The target is a DUF1311 domain-containing protein from Paracoccaceae: MRLAVLTAAVGLALSGAAAAQDIDFDIQPTLDCIEEAPRSDHRPICVGEAAQACVRRLRGAGPVDISLCMEQETRYWARRMETALDAMEEKAKAADEAFAKTEMAEKVPFELTEDLALMQTAWEDWREKRCAFEAMLHRGTPDASLAAAWCMVRRTGAQALFLERAVAQD

The starting binder is a nanobody (VHH) of 116 residues: QVQLQESGGGLVQPGGSLRLSCAASGDVDEIYRVGWYRQSPGKQRELVATINRKGSAVHVYSVKGRFTISRENAKNAWYLQMNSLKPEDTGVYYCHAFLRSSPGSWGQGTQVTVSS

Predicted complex (target, then binder):
């Protein structure tokens, strides 16, 4: 007598979906590089050190896992950039209020708050186009998405550092 | 992934008012700033106003005192109140979300027409 065991194919089909690898990300390699930089204008070269360290810890990684490492450092820099932008906006509002009380206000009809908003908006558009172009240098290959992710890390970190310097300037 | 849907555009006479809405869905926690932009025929898209997560707003000079960007704290929605509308305000208005780790997202746009 043959005993027919029916296995539910539904559970096997759901278990066949690819699962993303858990990423162990640590920003400290980037921060260590920045702290050791001999000059402040060299600090942007450090951006991405933590993402690369994250990639070196991966085993059997494909482009998706590598991109997740880069996305984690991009998220780190995006949070610093957001904080710096908000701080700079508050300083710019105060500066515009003070400048409006001076005799020079009639001669300089521009506001620092508006210039900050226009600069950051143009930078966002430029980053999108820059990173799309860098991906297109690798079009039709798996490296296209990696090039875009790396570009996002580098451009976002550089902008965060720039805005932090602007906030610190008296 | 963030999706944006604008609404509230229309035809209005000079001096009139409109209120634009922008609703966001998807990874909304990625949004750190929202802006309204407009594009008049034959011109490039231009910034109108931005607002951060804390509700701090910046308006460009040409709309100061007439337009107000705002955010509803409990919702994923942003507004542009447009008062004292002029014919030069005519254009397609776009909502844009600045995202932390990916390129920003645009809505489809809503037409605003100011004419007699």

The site is mostly helical and rich in acidic residues, including target Glu82, Asp86, Glu89 and Glu124, alongside basic Arg75 and Lys93 and nonpolar Leu85, Ala117 and Leu118. Numbering runs sequentially along each chain, without an antibody scheme. All structures and outcomes here are model predictions, and experiments might show something different. Each mutant is compared with the reference, the best design so far.

## Mutant 1

Q: Binder Ser101, in CDR3, rests against target Arg75. What does Ser101Val do?

A: The mutant ranks higher and becomes the reference. Val101 packs against target Thr74 as well as Arg75, and binder Arg100 now lies against target Arg79 despite their like charges. Valine's methyl groups probably suit the nonpolar parts of the threonine and arginine side chains.

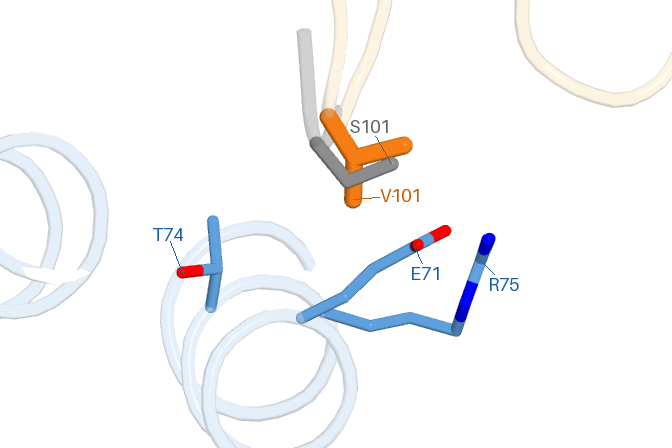
Ser101Val beside target Glu71, Thr74 and Arg75, with the old side chain gray, the new one orange and target residues blue. Each close-up shows one of several predicted models, with close polar atoms joined by dashes; the description keeps to bonds found in a majority of the models.

## Mutant 2

Q: Binder Lys54, in CDR2, makes no lasting contact with the target. How does Lys54Ala fare?

A: It ranks about level with the reference, which stays. Ala54 makes no stable contact either, so this side chain seems to matter little to the interface.

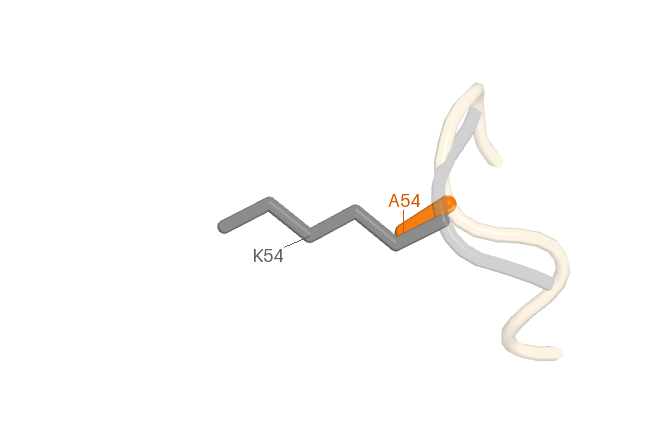
Lys54Ala, with no target residue near enough to be drawn.

## Mutant 3

Q: Binder Ser56, in CDR2, hydrogen-bonds to target Glu90 and Lys93, while Phe98, in CDR3, sits against target Thr121 and Glu124. What follows from Ser56Lys/Phe98Leu?

A: The pair ranks far lower and is dropped. The binder shifts, with Lys56 only grazing target Glu89 and Leu98 meeting target Glu124 and Glu128. Binder Arg33 leaves target Leu85, Asp86 and Glu89 for Glu124 and the Thr121 backbone. That rearrangement may be the cost, but it cannot be assigned to either edit alone.

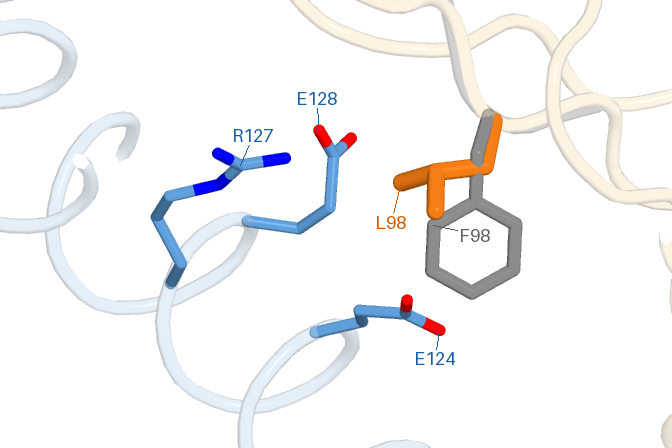
Phe98Leu near target Glu124, Arg127 and Glu128, with the old binder laid onto the new pose.

## Mutant 4

Q: In the binder's CDR3, Val101 touches target Thr74 and Arg75, and Pro103 touches target Glu128. Where does Val101Tyr/Pro103Gln rank?

A: Far lower, and the reference stands. The binder cannot be placed reliably, so no new contacts can be described. Tyrosine may be too bulky, or the loop may need proline's stiffness.

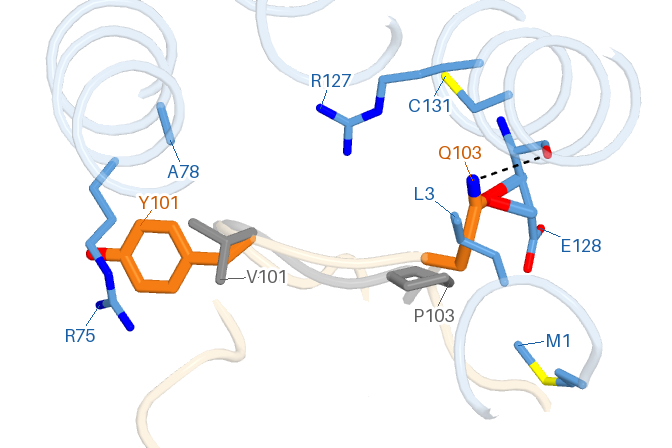
Val101Tyr/Pro103Gln with target residues including Arg75, Ala78, Arg127 and Glu128.

## Mutant 5

Q: Binder Asn52, in CDR2, packs against and hydrogen-bonds to target Asp86, and Ser102, in CDR3, brushes target Arg127. What is the effect of Asn52His/Ser102Trp?

A: This mutant ranks far lower and is set aside. His52 keeps both interactions with target Asp86, while Trp102 only skims target Glu71, Arg127 and Met152. Some contacts form elsewhere, but binder Arg33, Tyr37 and Ser56 lose polar links to target Asp86, Thr121 and Glu90, respectively. One or both larger side chains may unsettle that network.

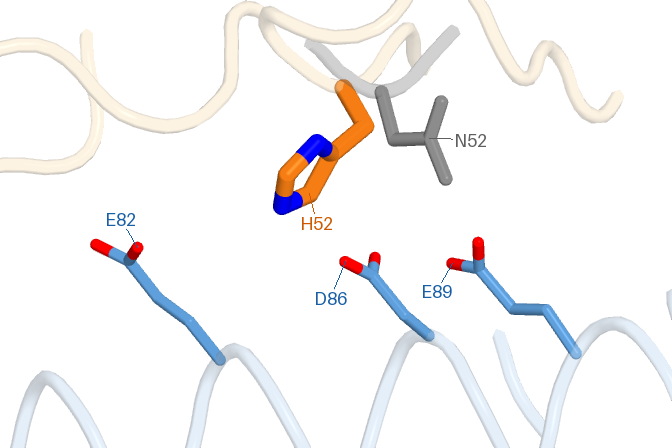
Asn52His beside target Glu82, Asp86 and Glu89.

## Mutant 6

Q: Binder Arg53, in CDR2, has only a glancing contact with target Glu82. What happens with Arg53Tyr?

A: The design ranks far lower, so arginine stays. Tyr53 packs against target Glu82, while framework Tyr61 of the binder loses its backbone hydrogen bond to target Glu114. A positive charge near this acidic patch may be worth more than the added packing.

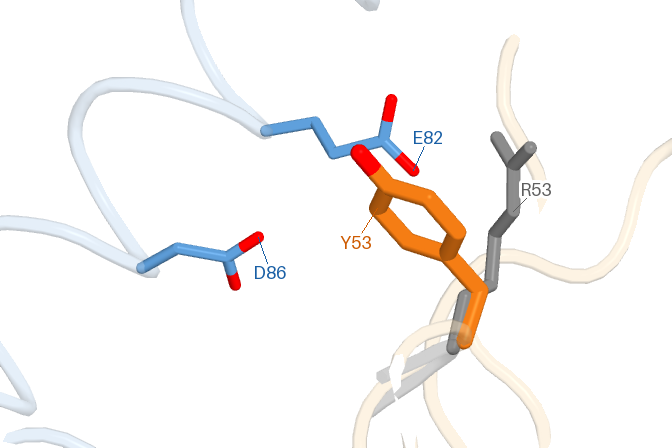
Arg53Tyr near target Glu82 and Asp86.

## Mutant 7

Q: Binder Val58, in CDR2, nestles against target Glu89 and Thr113. How does Val58Gln compare?

A: It ranks lower and is not kept. Gln58 retains only the contact with target Thr113, and neighbouring binder Ala57 loses its backbone hydrogen bond to target Lys93. Compact valine probably seats this stretch better than a longer, polar side chain.

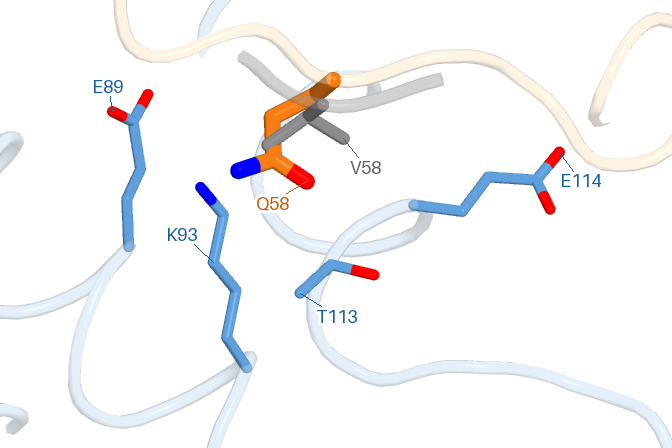
Val58Gln among target Glu89, Lys93, Thr113 and Glu114.

## Mutant 8

Q: Binder Ser102 only just reaches target Arg127. What does Ser102Arg bring?

A: The ranking is essentially unchanged, and the reference remains. Arg102 forms a salt bridge with target Glu71. Its benefit may be offset by the cost of immobilising a flexible side chain and stripping water from both charges.

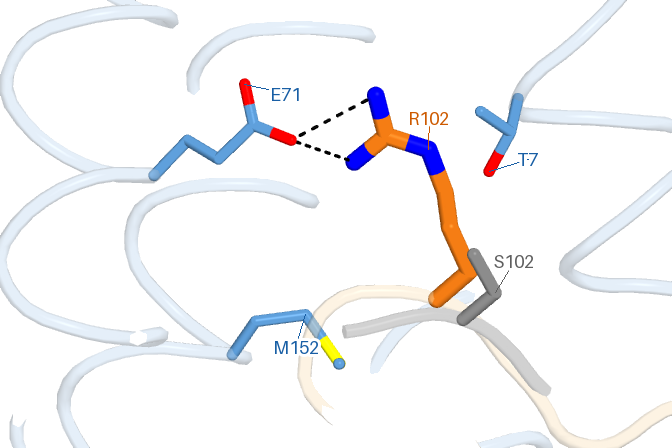
Ser102Arg with target Thr7, Glu71 and Met152.

## Mutant 9

Q: Binder Arg53 grazes target Glu82, and binder Pro103 leans on target Glu128. What comes of Arg53Tyr/Pro103Val?

A: The combination ranks far lower and is discarded. Tyr53 and Val103 pack against those same target residues, but binder Asn52 loses its packing with target Asp86, and binder Ala57 its backbone bond to target Lys93. Arg53Tyr alone causes a large drop, so it could account for this one, leaving Pro103Val's effect unknown.

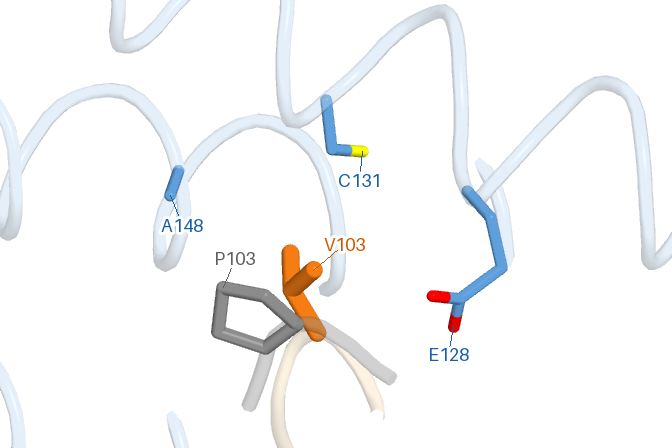
Pro103Val near target Glu128, Cys131 and Ala148, with the old binder laid onto the new pose.

## Mutant 10

Q: Binder Arg33, in CDR1, lies on target Leu85 and forms salt bridges with Asp86 and Glu89, while binder Phe98 contacts target Thr121 and Glu124. How does Arg33Pro/Phe98Tyr do?

A: It ranks far lower, and neither edit is carried forward. Pro33 has no persistent target contact, and Tyr98 keeps only target Glu124. The binder's CDR2 also loses hydrogen bonds to target Glu90 and Lys93. Removing the salt bridges is a likely cause, although Phe98Tyr may contribute.

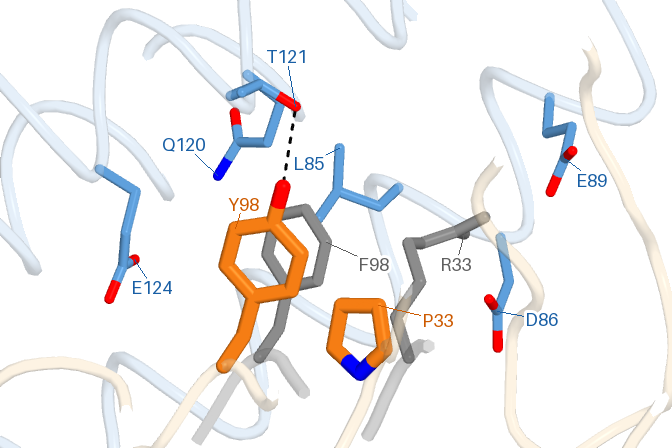
Arg33Pro/Phe98Tyr with target residues including Leu85, Asp86, Glu89, Thr121 and Glu124.

## Mutant 11

Q: Binder Leu99, in CDR3, lightly touches target Glu124 and Arg127. Where does Leu99Phe land?

A: Far lower in the ranking, so leucine stays. Phe99 merely brushes target Arg127, and binder Arg100 stops packing against target Arg79. These small contact changes do not explain so large a fall.

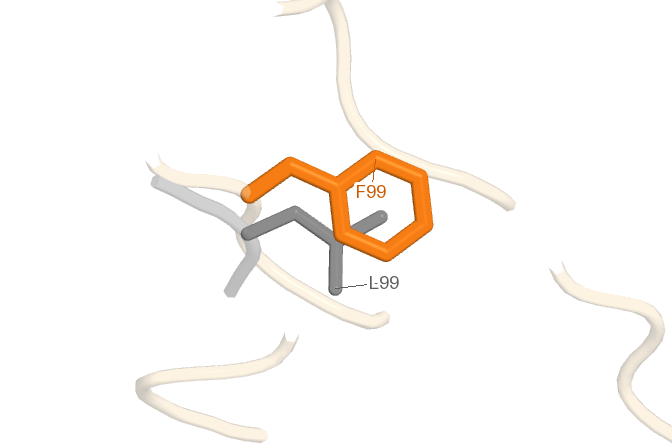
Leu99Phe, with no target residue close enough to appear.

## Mutant 12

Q: Binder Tyr32, in CDR1, lies against target Met81 and Glu82. What does Tyr32Pro do?

A: The mutant ranks lower and is dropped. Pro32 hardly reaches target Glu82, and the binder moves. Its framework gains contacts with target Thr121 and Asp125, but its Arg33 loses target Leu85, Asp86 and Glu89. Proline's constrained backbone may reshape the loop and displace that arginine.

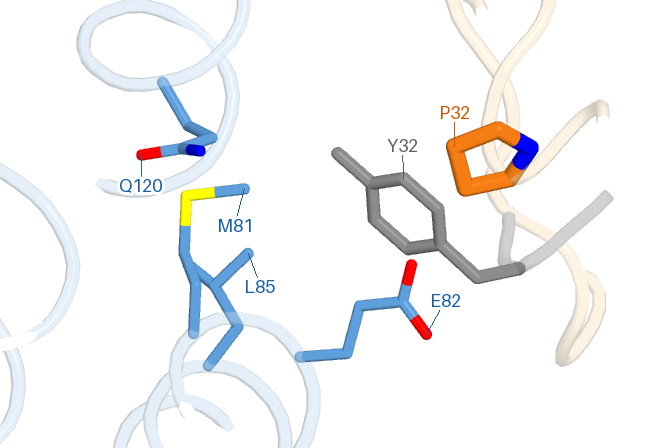
Tyr32Pro beside target Met81, Glu82, Leu85 and Gln120.

## Mutant 13

Q: Binder Tyr32 contacts target Met81 and Glu82, and binder Phe98 contacts target Thr121 and Glu124. What follows from Tyr32Ser/Phe98Val?

A: Together they rank higher, and both enter the reference. Ser32 packs against target Glu82 and Val98 against target Glu124, so no added contact explains the gain. Smaller side chains may let the surfaces settle together, provided binder Arg33 stays in place, as it does not with Tyr32Pro or Ser56Lys/Phe98Leu. Neither edit can be credited alone.

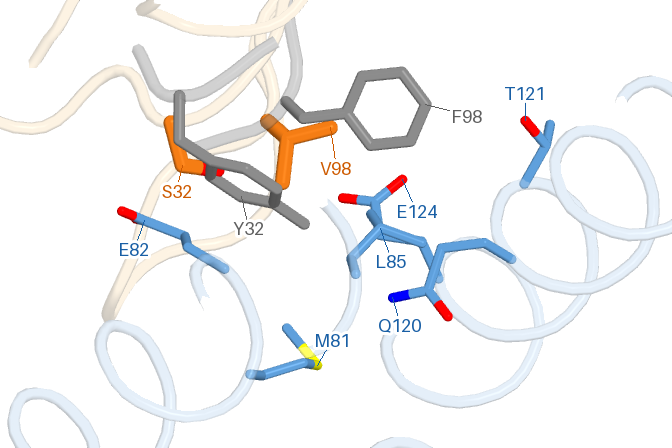
Tyr32Ser/Phe98Val with target residues including Met81, Glu82, Thr121 and Glu124.

## Mutant 14

Q: Binder Arg100, in CDR3, forms a salt bridge with target Glu82 and rests on target Ala78 and the like-charged Arg79. How does Arg100Tyr fare?

A: It ranks higher and takes over as the reference. Tyr100 packs against target Ala78, Arg79 and Glu82 and hydrogen-bonds to Glu82, while binder Ser32 gives up its packing there. Tyrosine probably relieves the charge repulsion while preserving a polar link.

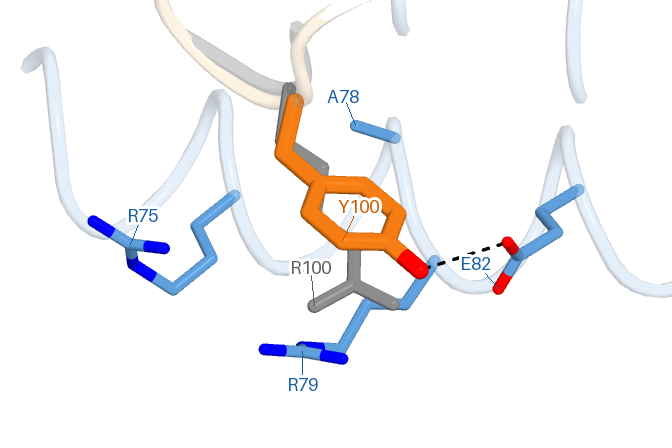
Arg100Tyr beside target Arg75, Ala78, Arg79 and Glu82.

## Mutant 15

Q: Binder Val101 sits against target Thr74 and Arg75. What happens with Val101Phe?

A: The design ranks far lower, and valine is retained. Phe101 adds a contact with target Glu71, but binder Tyr37 loses its hydrogen bond to target Thr121, and binder Asn52 and Val58 lose packing with target Asp86 and Thr113. The ring may lever other parts of the interface out of position, which would also fit the result for Val101Tyr/Pro103Gln.

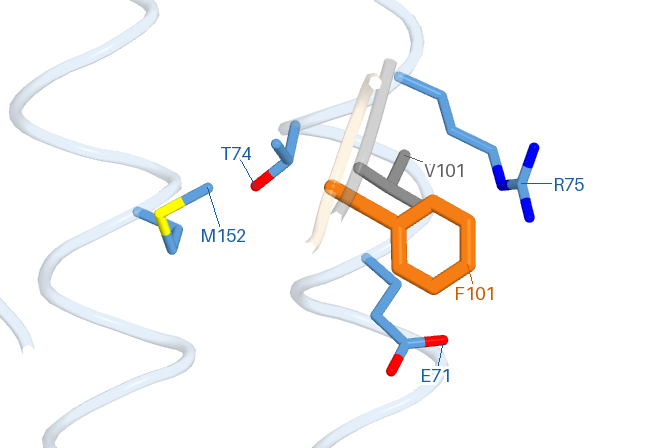
Val101Phe near target Glu71, Thr74, Arg75 and Met152.

## Mutant 16

Q: Binder Arg33 touches target Leu85 and pairs with Asp86 and Glu89, while binder Val101 meets target Thr74 and Arg75. Where does Arg33His/Val101Thr rank?

A: Lower, leaving the reference unchanged. His33 trades arginine's contacts for a hydrogen bond to target Glu124. Thr101 keeps valine's partners and adds packing and a hydrogen bond with target Glu71. Binder Tyr37 loses its bond to target Thr121, and binder Asn52 its packing with target Asp86. The lost salt bridges plausibly outweigh the gains, though the edits are not tested separately.

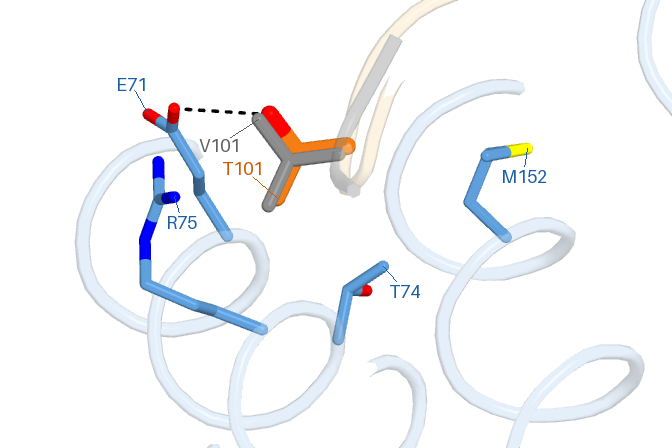
Val101Thr near target Glu71, Thr74, Arg75 and Met152.

## The overall picture

The best design is mutant 14, which carries Tyr32Ser/Phe98Val/Arg100Tyr/Ser101Val. It ranks far higher than the start, and its interface is predicted with confidence.

Its sequence is: QVQLQESGGGLVQPGGSLRLSCAASGDVDEISRVGWYRQSPGKQRELVATINRKGSAVHVYSVKGRFTISRENAKNAWYLQMNSLKPEDTGVYYCHAVLYVSPGSWGQGTQVTVSS

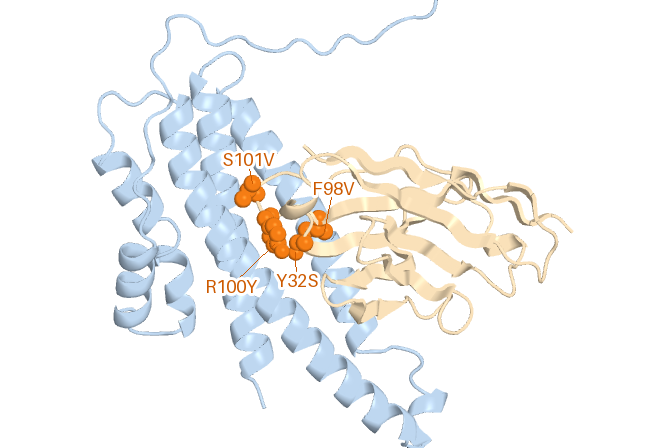
The final complex, with the target pale blue, the binder pale orange and side chains that differ from the start as orange spheres.

Q: What does this target want from a binder?

A: The predictions favor arginine at binder position 33, bridging target Asp86 and Glu89, with Arg53 near the same acidic patch. In CDR2, Asn52 hydrogen-bonds to target Asp86, Ser56 and the Ala57 backbone hold target Lys93, and compact Val58 fits target Glu89 and Thr113. Binder Glu30 pairs with target Arg75, and framework residues Tyr37, Leu47, Val60, Tyr61 and Lys64 meet the target between Glu111 and Thr121, although no edit tests these six.

In CDR3, the predictions favor uncharged tyrosine at 100 beside target Arg79 and Glu82, and small, nonpolar valine at 101 against target Thr74 and Arg75, with binder Leu99 and Pro103 retained. Binder Ser32 and Val98 are favored as a pair. The predictions disfavor aromatic rings at binder positions 53, 99 and 101, glutamine at 58 and proline at 32, and every mutant that breaks a salt bridge of binder Arg33 ranks lower, whatever contacts it gains.